The starting design is an antibody Fv that sits against a nucleotidyltransferase from Salinibacter, across a strand near the target's C-terminus and the neighboring helices and loop. All structures and binding outcomes here come from prediction, and none has been measured.

Target: MSSASTKTARPPQEDRLAERIVERLEGRGVRKIILFGSRVWGEPYPDSDLDVLVILDEDGRSENSAEKGALYRQVSKPLRDLQREMPLDLIVHTEGMHRRFRERDSMFARKVLEEGEVIYENGD

Starting design: VH: EVQLVQSGAEVKKPGSSVKVSCKASGGSFSDYAISWVRQAPGQGLEWMGVIGISRGRTNYAQKFQGRVTITADESTSTAYMELSSLRSEDTAVYYCARNELLYNVLDSWGQGTLVTVSS VL: NFMLTQPHSVSESPGKTVTISCTRSSGSIRYGSVQWYQQRPGSAPTTVIYENNKRPSGVPDRFSGSIDSSSNSASLTISGLKTEDEADYYCQSAKVFGKSLVFGGGTKLTVL

This is the structural model for those sequences.
Amino acid sequence: MSSASTKTARPPQEDRLAERIVERLEGRGVRKIILFGSRVWGEPYPDSDLDVLVILDEDGRSENSAEKGALYRQVSKPLRDLQREMPLDLIVHTEGMHRRFRERDSMFARKVLEEGEVIYENGD
Amino acid sequence: EVQLVQSGAEVKKPGSSVKVSCKASGGSFSDYAISWVRQAPGQGLEWMGVIGISRGRTNYAQKFQGRVTITADESTSTAYMELSSLRSEDTAVYYCARNELLYNVLDSWGQGTLVTVSS
Amino acid sequence: NFMLTQPHSVSESPGKTVTISCTRSSGSIRYGSVQWYQQRPGSAPTTVIYENNKRPSGVPDRFSGSIDSSSNSASLTISGLKTEDEADYYCQSAKVFGKSLVFGGGTKLTVL
């Protein structure tokens, strides 16, 4: 798809959006990508954000804000141009952070489990 | 390991409704969904819809939208599927299955409930 | 929206290997996951492969699953075929948006 002369405000298909996210992130130390929120299961408004949880292929140890910020940028940088075209609500976990997230059993964790779907998982 | 036990076979007249129950025991229920899948005689599996147990959120296949209602009672670990305005082509075995949500795996199936629609 | 297409039937002799294909009509098969279910006559389906290539406890290792992006398909492979493997087999995936399941049409495996 051409970049400049064919640009519109809206992606043509939701499956294509998921493919673009995976294409930008695979091979970059990503274990798993989960899409969730109203666009996955619910009744989204036309301009609703797409909620994206990315789990990195490393065990969790980021306890401070600087390390969490670095993890976030590791994922958000490859997605930057896509975020300009489609608002993404991005959350980044290490595997350890994700285990603790599931164990907390919070309302947000239940939202991800009930409304989320894995679109990519690195088998290795 | 969860077990899903469904209500017994039913014979129904065209135009009526049927409500099939699906009770879970012996395993986790709250972090899952229940999907309903039917199979007409000699035919393949057909997904009807799903309910997320914790929050009660549903989604239905377009073919059944407006005729199917799926509910759940977390306190009794039981899901229900009601199909209204029955026709002869609704004769099928109706299965419930525990639906793992993130990968959409149906990881345990009920025994099935035969619903026969005839006049 | 997409369909999953399976061969209507396959047959093979005991001891041999059979592969059942599941081709996705639009969008990539690698996005999401594919499950396989076995259904013997008169019985409920049971899961033989989940998350593309994982086996539930109790499923023999002669059952395996794989994904092929180039043909946009998933495959169920059964080696060392036994007469007890004679059944209908269904692949299943899901739409990412809308939270709907999609089944293949099913494949009748005959063991001759």

Residues are numbered sequentially along each chain. Heavy-chain L102 and light-chain G32 form backbone hydrogen bonds with the target strand at V118 and I119. Heavy-chain R55 and R57 form salt bridges with target E115, while light-chain F97 nestles among target E14, L35, R39 and L50. Each design below mutates the parent, meaning the best design so far.

## Design 1: light-chain Y31V

The CDR-L1 mutation Y31V is predicted to strengthen binding greatly. The tyrosine rests on target E19 and V22, whereas valine contacts A18, E19 and I119. A compact hydrophobic side chain seems to fit better between the target's helix and strand. This design becomes the parent.

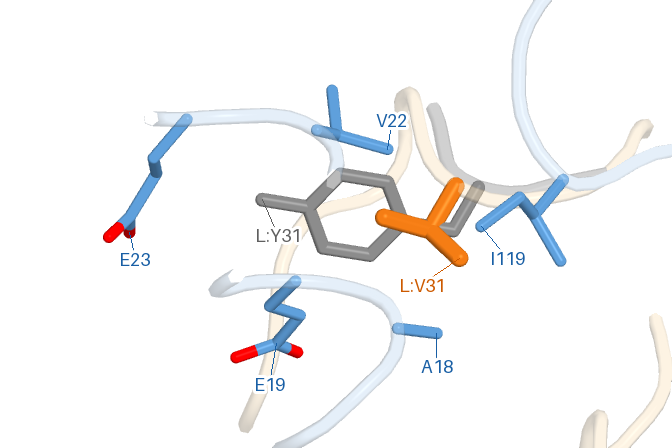
Light-chain Y31V near target A18, E19, V22 and I119, with the old side chain gray, the new one orange and the target blue. Only one of the repeated predictions is pictured each time, with dashes for its possible hydrogen bonds; the text follows the consensus of the predictions, so the two can differ.

## Design 2: heavy-chain Y103S

Heavy-chain Y103S is likely to be highly detrimental to binding. The parent's tyrosine lies against target V118 and hydrogen-bonds to E121. With serine, no reliable bound arrangement emerges, perhaps because it is too short to do either job.

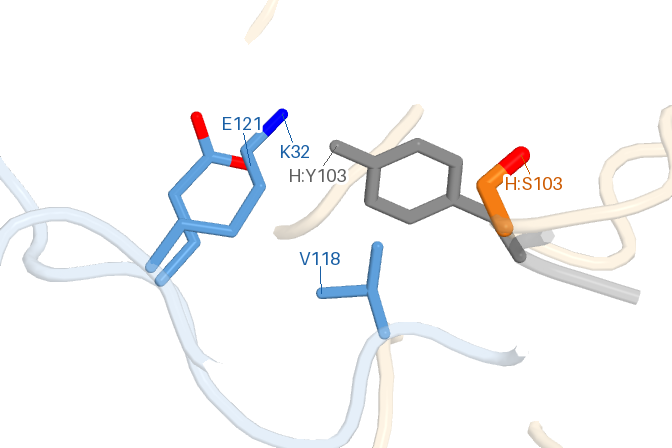
Heavy-chain Y103S beside target K32, V118 and E121.

## Design 3: heavy-chain L102S

With heavy-chain L102S, predicted binding gets much worse. Leucine tucks against target L113, G116 and V118 while its backbone pairs with V118. The serine version cannot be placed with confidence, suggesting that the backbone pairing needs hydrophobic support.

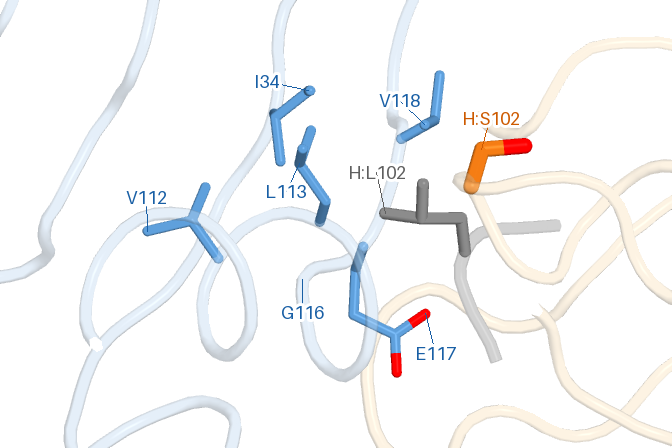
Heavy-chain L102S among target I34, L113, G116 and V118.

## Design 4: heavy-chain L101V and light-chain G98R

The model suggests that heavy-chain L101V and light-chain G98R together raise affinity. Valine keeps leucine's contacts with target W41 and E114 and adds E115. Arginine keeps glycine's backbone hydrogen bond to target V40 and adds one to R39, although light-chain K99 loses its bond to target G116. Either mutation could be responsible for the gain, and both pass into the new parent.

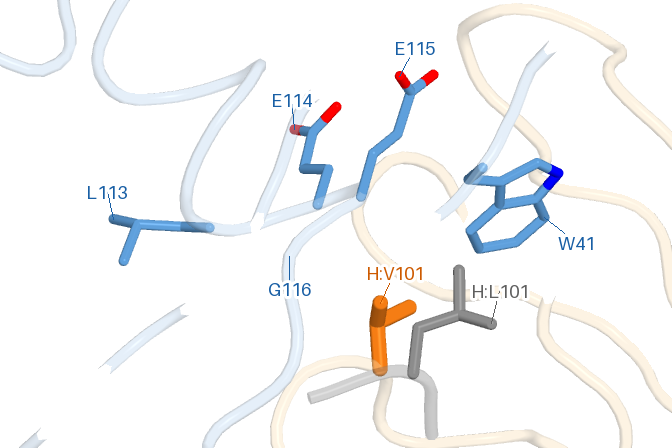
Heavy-chain L101V beside target W41, E114 and E115.

## Design 5: light-chain V31H and R98I

Light-chain V31H with R98I sharply weakens modelled binding. Histidine trades valine's site at target A18, E19 and I119 for V22, and isoleucine loses the backbone bonds to target R39 and V40. The antibody shifts, breaking the salt bridge between heavy-chain R57 and target E115. Neither mutation can be singled out, and the parent stays.

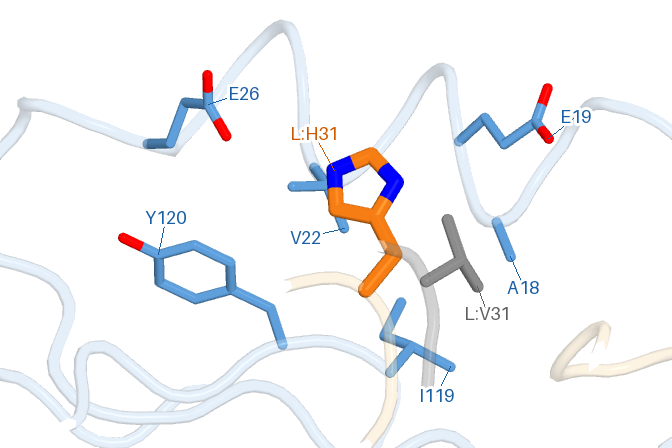
Light-chain V31H near target A18, E19, V22 and I119.

## Design 6: light-chain R98S

Introduced into the parent, light-chain R98S produces a predicted loss in binding. Serine only grazes target R39 and V40, where arginine makes backbone hydrogen bonds, and light-chain K99 loses its own bond to V40. The side chain may help set this loop's shape.

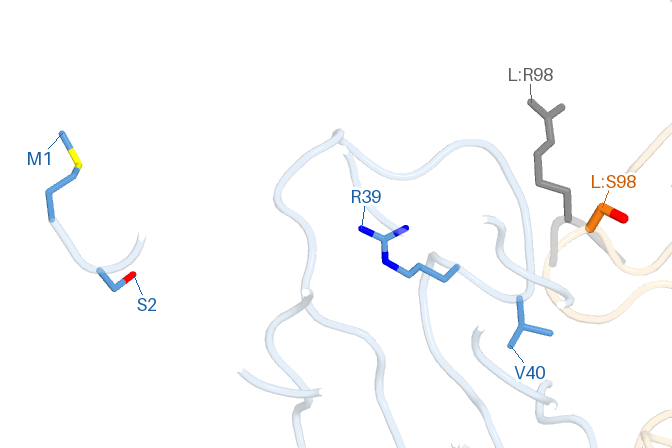
Light-chain R98S beside target R39 and V40.

## Design 7: heavy-chain L102G and light-chain R98S

Heavy-chain L102G and light-chain R98S, both in CDR3 loops, are expected to weaken binding severely. No dependable complex emerges. Glycine removes the side chain that fills the space by target I34, L113 and V118, probably compounding the cost of the serine.

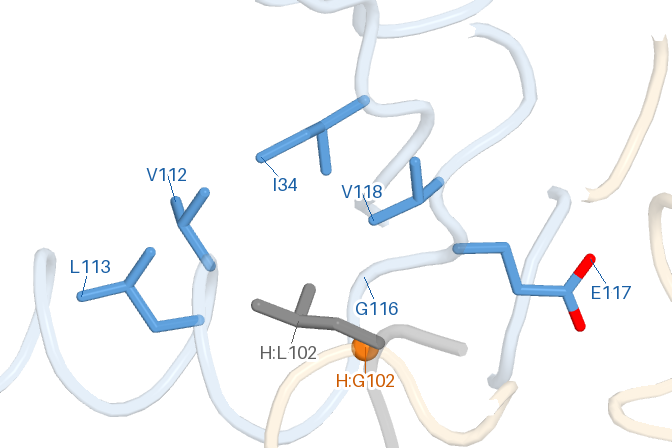
Heavy-chain L102G among target I34, L113, G116 and V118.

## Design 8: heavy-chain Y103F

Relative to the parent, heavy-chain Y103F is likely detrimental to binding. The ring still lies against target V118 and E121, but the hydrogen bonds to K32 and E121 disappear. Since phenylalanine lacks only the hydroxyl, those bonds appear to matter.

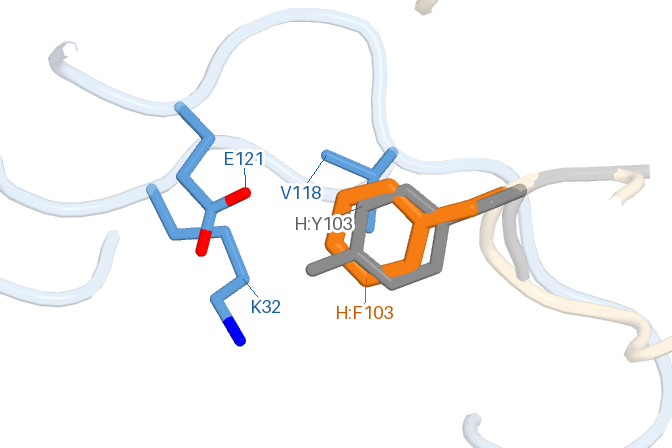
Heavy-chain Y103F beside target K32, V118 and E121.

## Design 9: heavy-chain N104H

When it comes to heavy-chain N104H, computed binding gets worse. Histidine preserves the hydrogen bond to target E117 and adds packing there, so the local contacts do not explain the drop. Losses elsewhere may contribute, including the backbone bond between light-chain R98 and target R39.

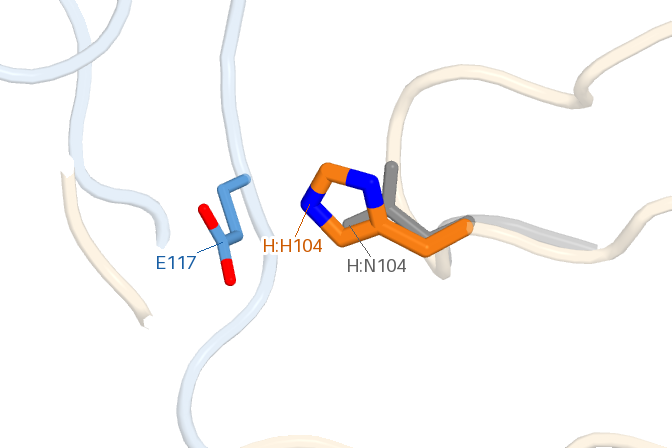
Heavy-chain N104H next to target E117.

## Design 10: heavy-chain Y103W

The model suggests that heavy-chain Y103W leaves affinity far lower, and it finds no convincing placement. Tryptophan lacks the hydroxyl that tyrosine offers target K32 and E121, and its larger ring may not fit beside V118.

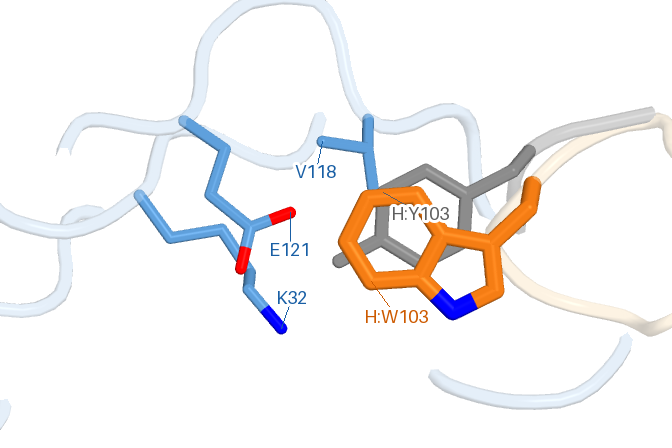
Heavy-chain Y103W beside target K32, V118 and E121.

## Design 11: light-chain F97E

Light-chain F97E greatly weakens predicted binding. Phenylalanine fills a pocket lined by target E14, A18, L35, R39 and L50, which glutamate only skims. A negative charge is probably costly among these largely nonpolar surfaces, even with the target's arginine nearby.

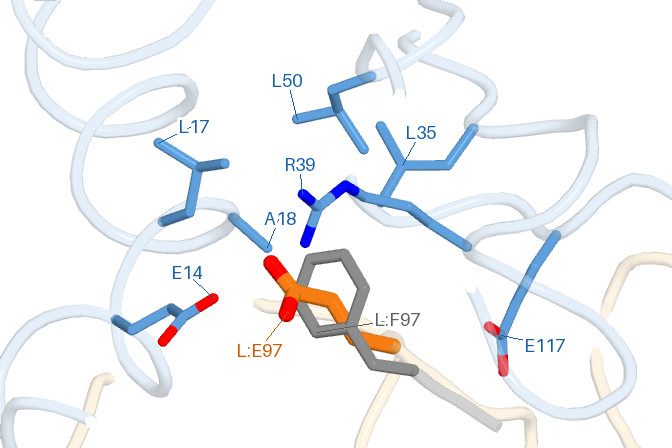
Light-chain F97E among target E14, A18, L35, R39 and L50.

## Design 12: light-chain K99P

Placed in the parent, light-chain K99P produces a loss in modelled binding. Proline still touches target W41 but gives up lysine's salt bridge to E117 and backbone bond to V40. That fits its chemistry, since proline has neither a charge nor a backbone NH.

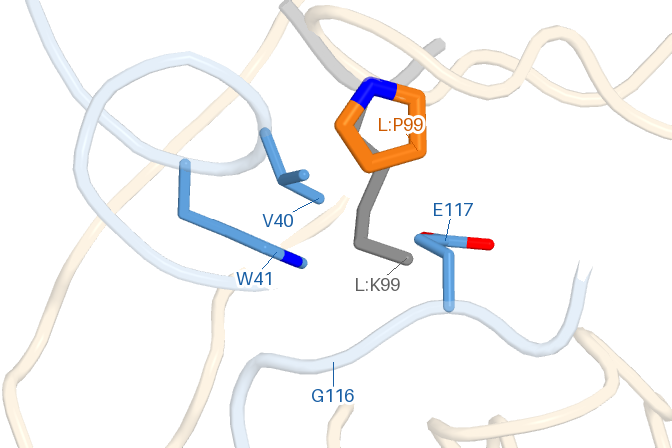
Light-chain K99P near target V40, W41 and E117.

## Design 13: heavy-chain S54N

The CDR-H2 mutation S54N is predicted to leave binding about as it is. Asparagine keeps serine's hydrogen bond to target E114, which may be all this position needs to supply. Its added packing brings no clear benefit, so the parent retains serine.

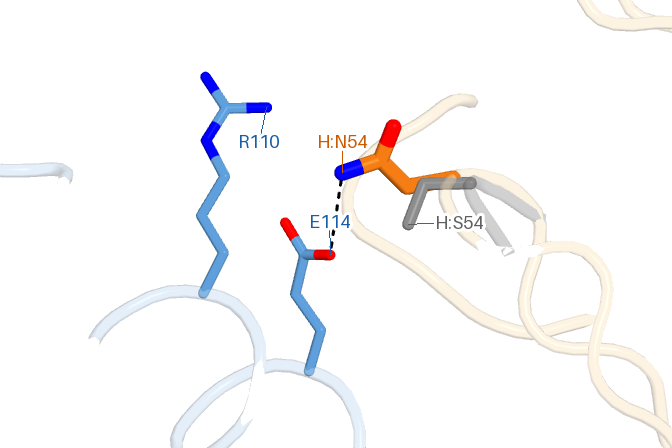
Heavy-chain S54N near target R110 and E114.

## Design 14: heavy-chain R55Y and light-chain R98F

Heavy-chain R55Y with light-chain R98F is likely to hurt binding. Tyrosine stays against target E115 but cannot form the salt bridge. Phenylalanine reaches target R10 and P44 and keeps the backbone bond to V40, while losing the one to R39. Either mutation could contribute.

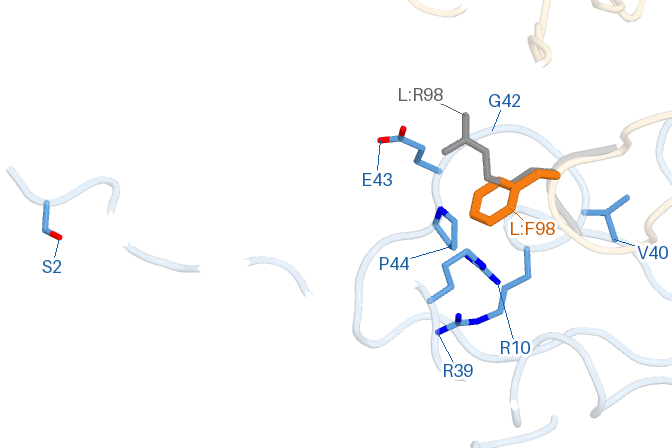
Light-chain R98F near target R10, R39, V40 and P44.

## Design 15: heavy-chain R55Y

With heavy-chain R55Y alone, expected binding also gets worse. Contact with target E115 again survives without the salt bridge, and light-chain R98 loses its bond to target R39. Aromatic packing seems a poor substitute for positive charge here.

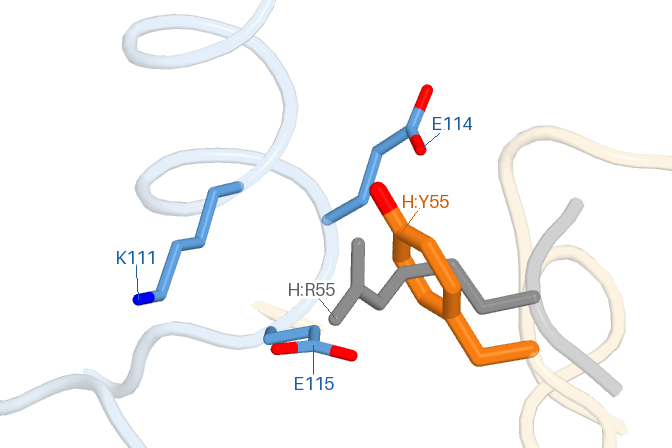
Heavy-chain R55Y beside target K111, E114 and E115.

## Design 16: heavy-chain R55S and light-chain F97Y

The model suggests that heavy-chain R55S and light-chain F97Y together lower affinity. Serine scarcely reaches target E115, so that salt bridge is lost. Tyrosine lies against target E14 and P44, leaving L35 and L50 behind, perhaps because its hydroxyl resists burial. The two effects cannot be separated.

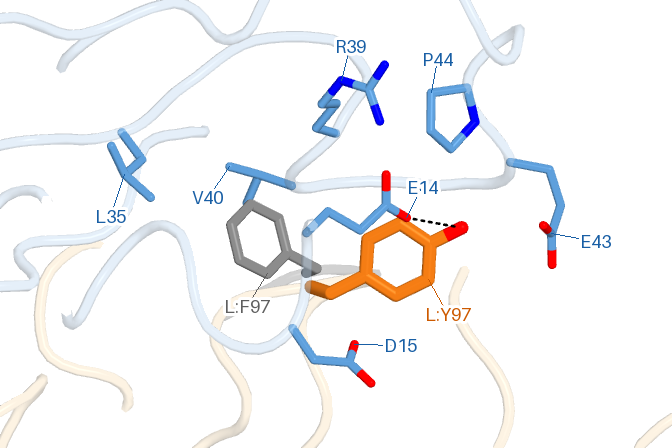
Light-chain F97Y near target E14, L35, R39 and P44.

## What this target wants

The best design overall is design 4, carrying light-chain Y31V, heavy-chain L101V and light-chain G98R. It is predicted to bind far better than the start, with moderate confidence in the modelled interface.

Final design: VH: EVQLVQSGAEVKKPGSSVKVSCKASGGSFSDYAISWVRQAPGQGLEWMGVIGISRGRTNYAQKFQGRVTITADESTSTAYMELSSLRSEDTAVYYCARNEVLYNVLDSWGQGTLVTVSS VL: NFMLTQPHSVSESPGKTVTISCTRSSGSIRVGSVQWYQQRPGSAPTTVIYENNKRPSGVPDRFSGSIDSSSNSASLTISGLKTEDEADYYCQSAKVFRKSLVFGGGTKLTVL

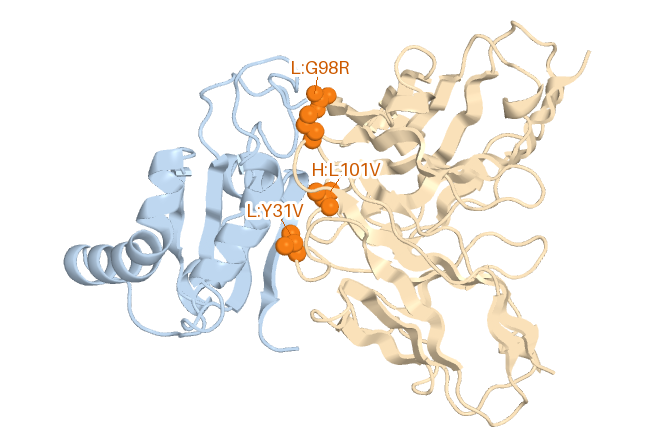
The whole final complex, with the target pale blue, the antibody pale orange and side chains that differ from the start as orange spheres.

The predictions favor well-fitted hydrophobic anchors: leucine at heavy-chain 102 against target L113 and V118, phenylalanine at light-chain 97 by target L35 and L50, and compact valine at light-chain 31 between target A18 and I119. At heavy-chain 103 they favor tyrosine, which combines a ring with a hydroxyl for target K32 and E121.

Around these anchors, they favor arginine at heavy-chain 55 facing target E115, and heavy-chain N104 and light-chain K99 facing target E117. Light-chain R98, which arrives together with heavy-chain V101, pairs its backbone with target R39 and V40. Heavy-chain 54 accepts either serine or asparagine.

The predictions argue against making the anchors small and polar, putting a negative charge in the phenylalanine's pocket, enlarging heavy-chain 103 or 104, giving up the salt bridges, or disturbing the backbone pairing of CDR-L3.